Design review of a minibinder against an AraC/XylS-type HTH protein

The target is an HTH araC/xylS-type domain-containing protein from Eubacteriales.

Target sequence: MVLDFADRMSRIRQGEKPTQLTISVSNYVRRHISEKISVEDIAKELFMSRPYLSAKFSHEAGMSLTDFILKQKTEEAKRLLRYSDKSAAAISSYLGFSSQSHFSRVFRKYSGKTPAEYRDKYQR

Starting binder sequence: MPPPTPEEEERQERAFHRGQVALFRLFEAVFALYAASSSPRRRRRYRRQLREIIQAMARLEDAYDALQ

Predicted structure:
Amino acid sequence: MVLDFADRMSRIRQGEKPTQLTISVSNYVRRHISEKISVEDIAKELFMSRPYLSAKFSHEAGMSLTDFILKQKTEEAKRLLRYSDKSAAAISSYLGFSSQSHFSRVFRKYSGKTPAEYRDKYQR
Amino acid sequence: MPPPTPEEEERQERAFHRGQVALFRLFEAVFALYAASSSPRRRRRYRRQLREIIQAMARLEDAYDALQ
Repeated sequence: MVLDFADRMSRIRQGEKPTQLTISVSNYVRRHISEKISVEDIAKELFMSRPYLSAKFSHEAGMSLTDFILKQKTEEAKRLLRYSDKSAAAISSYLGFSSQSHFSRVFRKYSGKTPAEYRDKYQR
Repeated sequence: MPPPTPEEEERQERAFHRGQVALFRLFEAVFALYAASSSPRRRRRYRRQLREIIQAMARLEDAYDALQ
């Protein structure tokens, strides 16, 4: 009884924990990280309409689905900048960006630094 | 047309996010009314409203995309 009550209250207060939708989207993005990822493809995988998926994800995850995808790609770019000598052009191409300029803008938006600045500071 | 400043971009993103959340909540509320209704006339009206909300979600995405 006490554990069951406390467990229910913990889940309520921790509404920021990943939902089943957030987990499913995260897994899809991880599996497809090196491709151009479209919201339409995720919706197809999850058997949902695109507009509904986008709105539900925003409600449950606290950020737009498009922003989530780009943020995940930025985290992978950070790893590549730290642990490899791949050029920004090669990283952009690997992550499925249409241009290096778009990649650099996205990377700065989510990391606060250009790819070159990030590498200079954090490369191992 | 000059590009948005970082601050303008953040406001646009927050507005888009808040709009998506509001439409999702509206969809869920209308769906609950649909699920609680046994009247065929009311259920048809709620189904129409649900479709309209989905269309509004799509239009919000289009409006946001036009700002990019």

Every structure and effect on binding here is computed, not measured, and reflects how a prediction judges the interface.

Once V21F+F24Y+R25Y+E61N is introduced, the starting design becomes a far weaker binder in the prediction. Originally, V21, F24 and R25 on the binder's first helix gather around target H59, while E61 on its second helix pairs with target R50. The candidate cannot be placed reliably. Larger rings may crowd the target's H59, but no single change can be blamed.

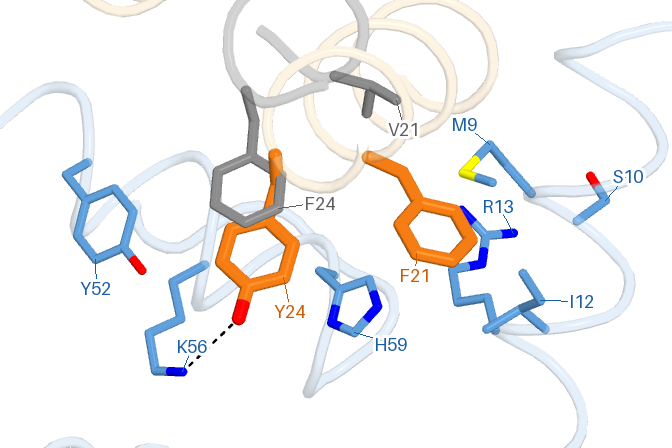
Binder changes F24Y and V21F near target Y52, K56 and H59, with old side chains gray, new ones orange and target residues blue. Only one of the repeated predictions is pictured each time, with dashes for its possible hydrogen bonds; the text follows the consensus of the predictions, so the two can differ.

The predicted outcome of E61L for engagement of the target is an improvement. The glutamate forms a salt bridge with target R50 and a hydrogen bond with target S54, whereas leucine rests against both. Nonpolar contact, perhaps along the arginine's carbon stem, seems worth more here than those polar bonds. This candidate becomes the baseline.

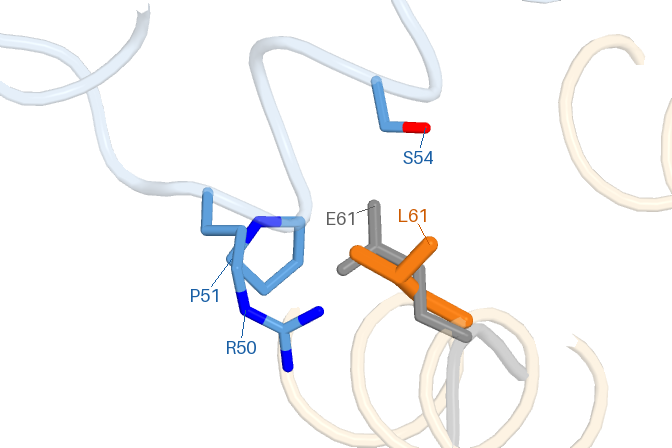
Binder change E61L beside target R50, P51 and S54, with the old binder overlaid on the new pose.

With Y64E in place, modelled binding is weaker than for the baseline. The tyrosine has no persistent partner, and the glutamate only grazes target S64. Binder L50 gains contact with target F5, but binder F16 leaves target S64 and binder Q20 leaves target S58, so the cost may be indirect.

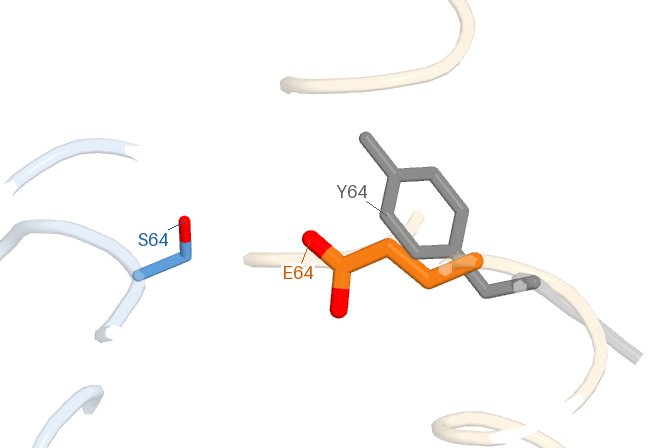
Binder change Y64E beside target S64.

The predicted interaction between the target and the E13R candidate is essentially unaffected. Binder E13 pairs with target K109 but sits near the like charge of target D67. Arginine reverses this, touching the aspartate while facing the positive lysine. One repulsion apparently replaces another, and the baseline keeps E13.

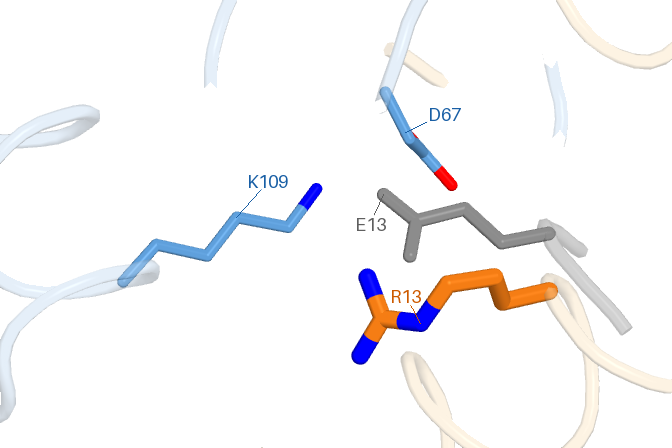
Binder change E13R with target D67 and K109.

The F24Y+R25Y+L61M+D65E candidate is expected to bind less tightly than the baseline. Its tyrosines keep the old contacts and add hydrogen bonds, from binder Y24 to target K56 and from binder Y25 to target H59. Binder M61 additionally reaches target P51, and binder E65 preserves the salt bridge to target R50. These contacts do not explain the loss, and none of the changes is kept.

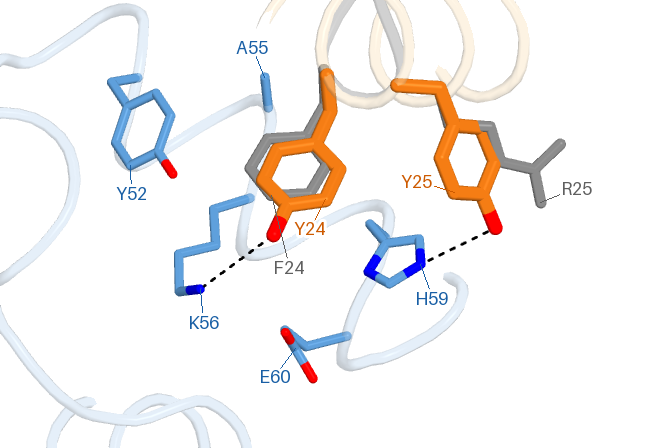
Binder changes F24Y and R25Y among target Y52, A55, K56, H59 and E60.

Once Q20I is introduced, predicted binding becomes far weaker. In the baseline, binder Q20 lies against target S54, A55 and S58 and hydrogen-bonds to both serines. Isoleucine retains only the alanine contact, and a new salt bridge from binder E9 to target K109 does not compensate. The serine hydroxyls probably need a polar partner with glutamine's reach.

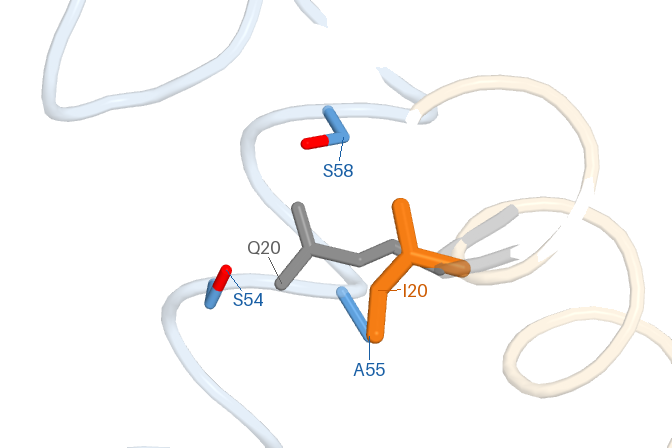
Binder change Q20I against target S54, A55 and S58.

For M1P+H17F+Y64E+D65L, the computed outcome is improved engagement. Binder F17 covers target S58, G62 and M63 as the histidine does, but with a more hydrophobic ring. Binder E64 now hydrogen-bonds to target S64 and T66, binder L65 gives up the salt bridge to target R50, and the binder's first residue stays clear of the interface. Since Y64E alone is unfavorable, the gain plausibly comes from the other changes, though none is isolated. All four enter the baseline.

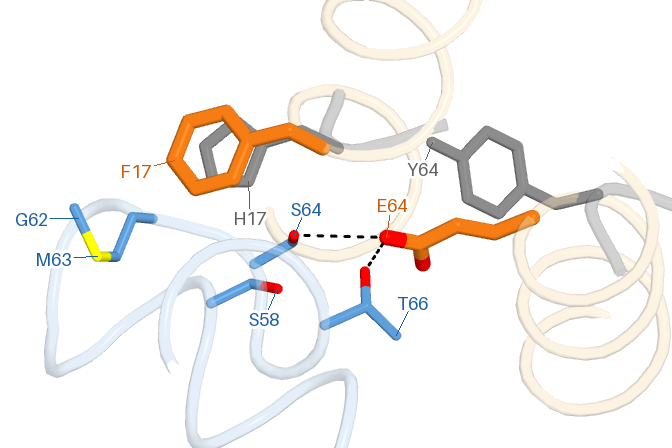
Binder changes H17F and Y64E with target S58, G62, M63, S64 and T66.

With L61W in place, binding is predicted to be far weaker than for the new baseline. Tryptophan meets the same target residues as leucine, V39, R50 and S54, but binder E64 loses its hydrogen bonds to target S64 and T66. The indole is probably too bulky for this site and disturbs the seating of the second helix.

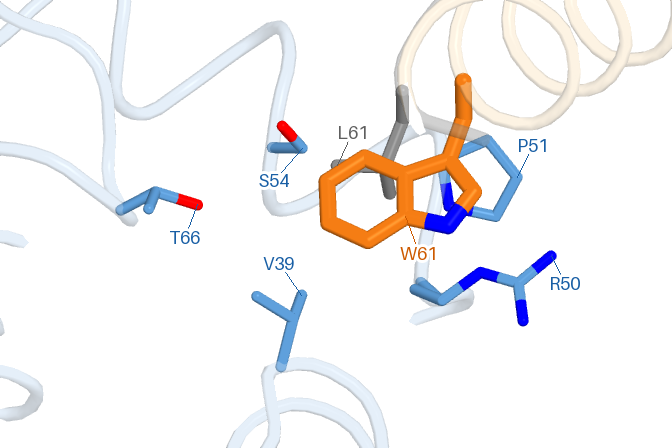
Binder change L61W among target V39, R50, P51, S54 and T66.

The modelled interaction between the target and the F24N+F31L+R47Q+I54L candidate suffers greatly. In the baseline, binder F24 nestles among target Y52, A55, K56 and H59, while binder F31, R47 and I54 touch target R13, F5 and I12, respectively. No dependable arrangement emerges for the candidate. Losing the binder's well-surrounded F24 ring is a plausible cause, but the other changes may contribute.

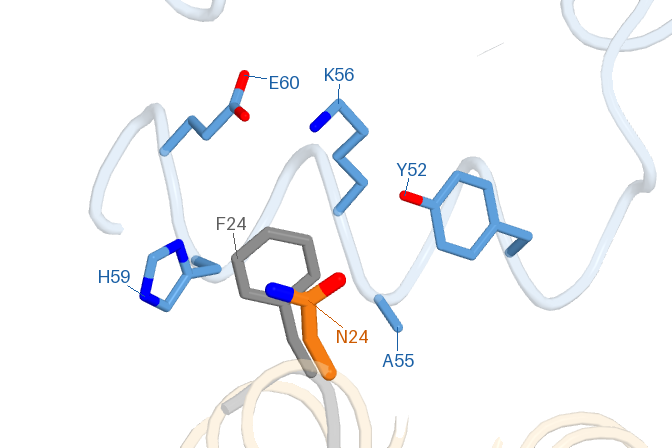
Binder change F24N with target Y52, A55, K56, H59 and E60.

The E13V+R25T+R47H+E64Q candidate is predicted to bind far less tightly than the baseline. The four original binder residues engage target K109, H59, F5 and the S64 and T66 pair, in that order. The candidate's position is too uncertain to show which contacts survive, so the effects of removing charges and shortening side chains cannot be separated.

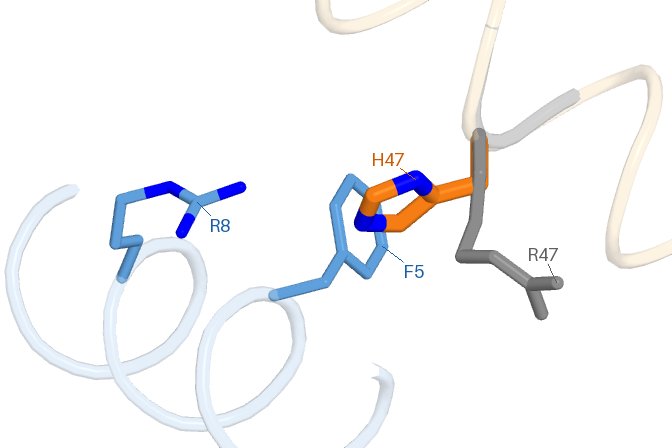
Binder change R47H near target F5 and R8, with the candidate overlaid on the baseline pose.

Once F17M is introduced, the design becomes a weaker binder in the model. Methionine still touches target G62 and M63 but loses the ring's contact with target S58. In this baseline, a flat ring may cover the patch more fully than a flexible chain does, and the binder keeps F17.

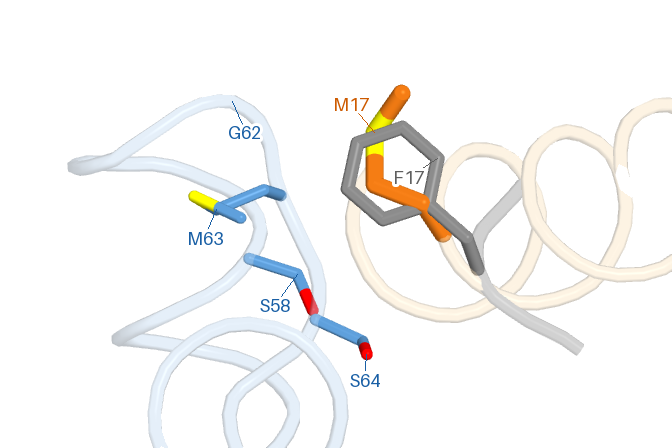
Binder change F17M beside target S58, G62, M63 and S64.

The outcome of E64N is a predicted improvement in engagement. Asparagine gives up the hydrogen bonds to target S64 and T66 and finds no lasting partner. Elsewhere, binder F16 returns to target S64, and binder Q20 regains its hydrogen bond to target S54. Together with Y64E alone, this suggests that glutamate here interferes with the first helix's contacts. N64 joins the baseline.

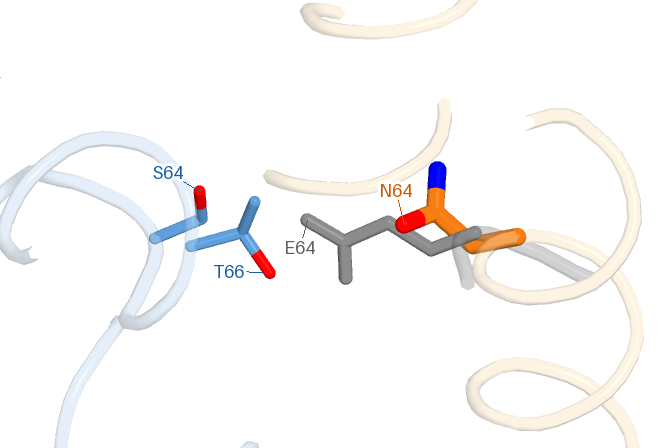
Binder change E64N with target S64 and T66.

With F17M in place on this updated baseline, computed binding is about the same. Methionine now keeps all of the ring's partners, target S58, G62 and M63, and adds target S64, although binder V21 slips off target S58. Fuller coverage of the patch may explain why the change is tolerated this time. The baseline retains F17.

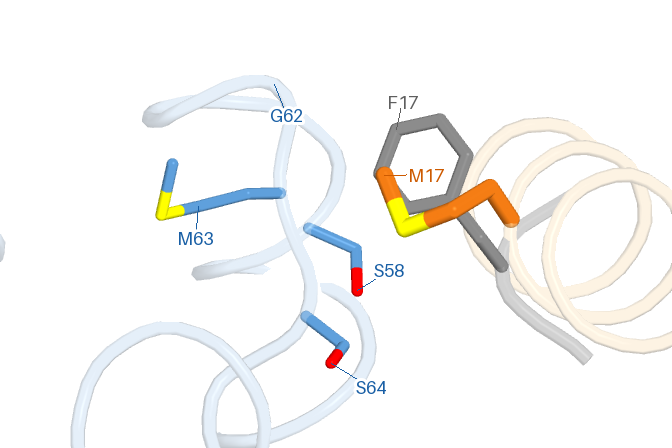
Binder change F17M among target S58, G62, M63 and S64.

When E13R is tried on the current baseline, the predicted interaction suffers severely. Binder E13 still pairs with target K109 near target D67, but the arginine candidate has no trustworthy placement. The glutamate's contacts do not explain the contrast with the earlier neutral result, which warns that tolerance may not transfer between baselines.

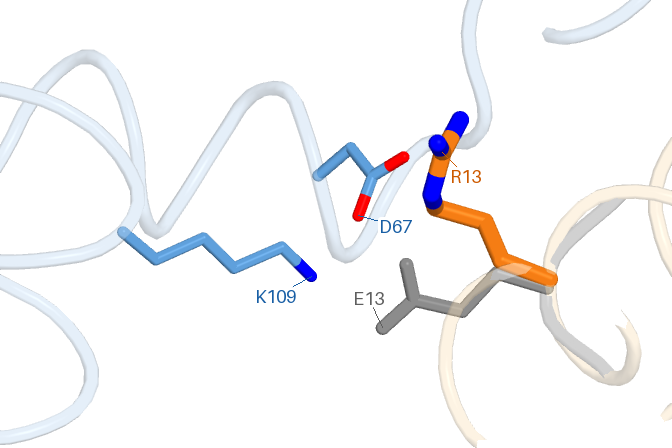
Binder change E13R near target D67 and K109, with the candidate overlaid on the baseline pose.

The complex between the target and the E9Q+R51M+I54S+M57F candidate is modelled as far less tight than the baseline's. Binder E9 and R51 only brush the target, whereas binder I54 sits against target I12 and Y52, and binder M57 against target P51, Y52 and A55. The new contacts cannot be read with confidence. A small polar serine and a rigid ring could each spoil this hydrophobic fit, but neither is tested alone.

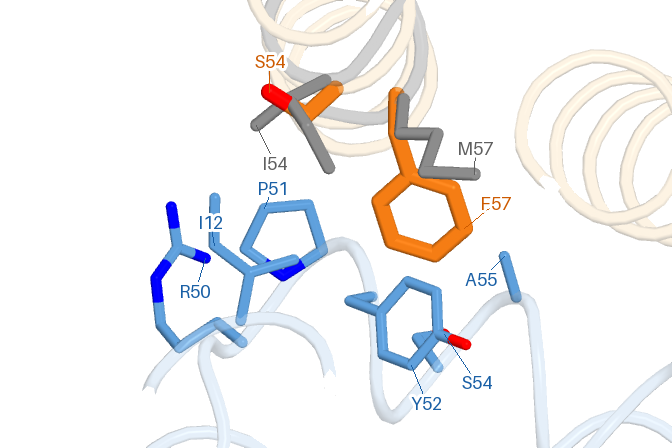
Binder changes I54S and M57F near target I12, P51, Y52 and A55, with the candidate overlaid on the baseline pose.

Once F16H is introduced, the expected binding becomes weaker. Phenylalanine leans on target S64, while histidine holds no consistent contact, and binder Q20 also loses touch with target A55. The larger, less polar ring may help seat this stretch of the first helix, and it stays in the baseline.

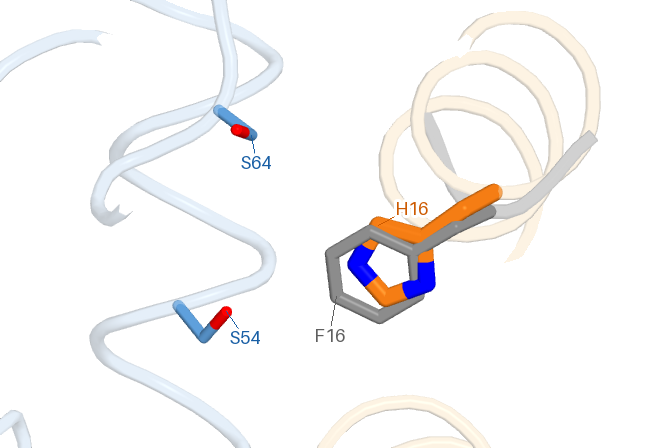
Binder change F16H with target S54 and S64.

The computed outcome of F27E is a large loss of engagement. Binder F27 lies among target M9, I12, R13 and Y52, and the glutamate candidate cannot be positioned with any certainty. Replacing a ring with a charge in this largely hydrophobic site probably sacrifices packing and adds a desolvation cost, even with an arginine nearby. The baseline stands.

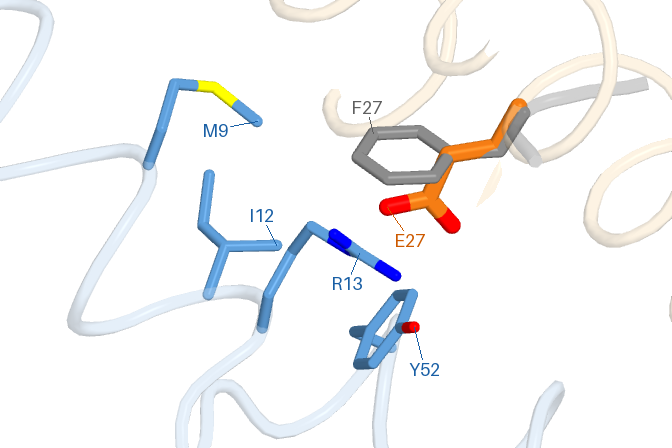
Binder change F27E among target M9, I12, R13 and Y52, with the candidate overlaid on the baseline pose.

The best design overall carries M1P+H17F+E61L+Y64N+D65L. It is predicted to bind far better than the starting design, with a confidently modelled interface.

Final binder sequence: PPPPTPEEEERQERAFFRGQVALFRLFEAVFALYAASSSPRRRRRYRRQLREIIQAMARLLDANLALQ

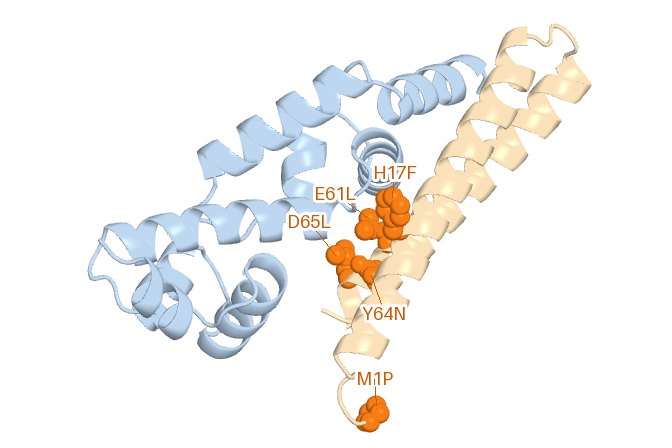
The whole final complex, with the target pale blue, the binder pale orange and side chains that differ from the start as orange spheres.

The predictions favor a first helix that presents hydrophobic rings around a polar anchor. Binder F27 fills the site formed by target M9, I12, R13 and Y52, binder F16 rests on target S64, and binder Q20 hydrogen-bonds to target S54 and S58. Single changes support each of these choices. Binder F17 covers target S58, G62 and M63, where methionine matches it in only one baseline. Binder F24, I54 and M57 surround target Y52 and appear worth keeping hydrophobic, though they are changed only in combinations.

On the binder's second helix, the predictions favor a medium-sized nonpolar side chain at position 61, with leucine against target V39, R50 and S54, while binder D62 supplies a salt bridge to that arginine. Neutral asparagine is preferred to glutamate at binder position 64. The predictions argue against tryptophan at binder position 61, glutamate at 27, isoleucine at 20, histidine at 16 and, in the final design, arginine at 13. Added hydrogen bonds alone are a poor guide to better predicted binding on this target.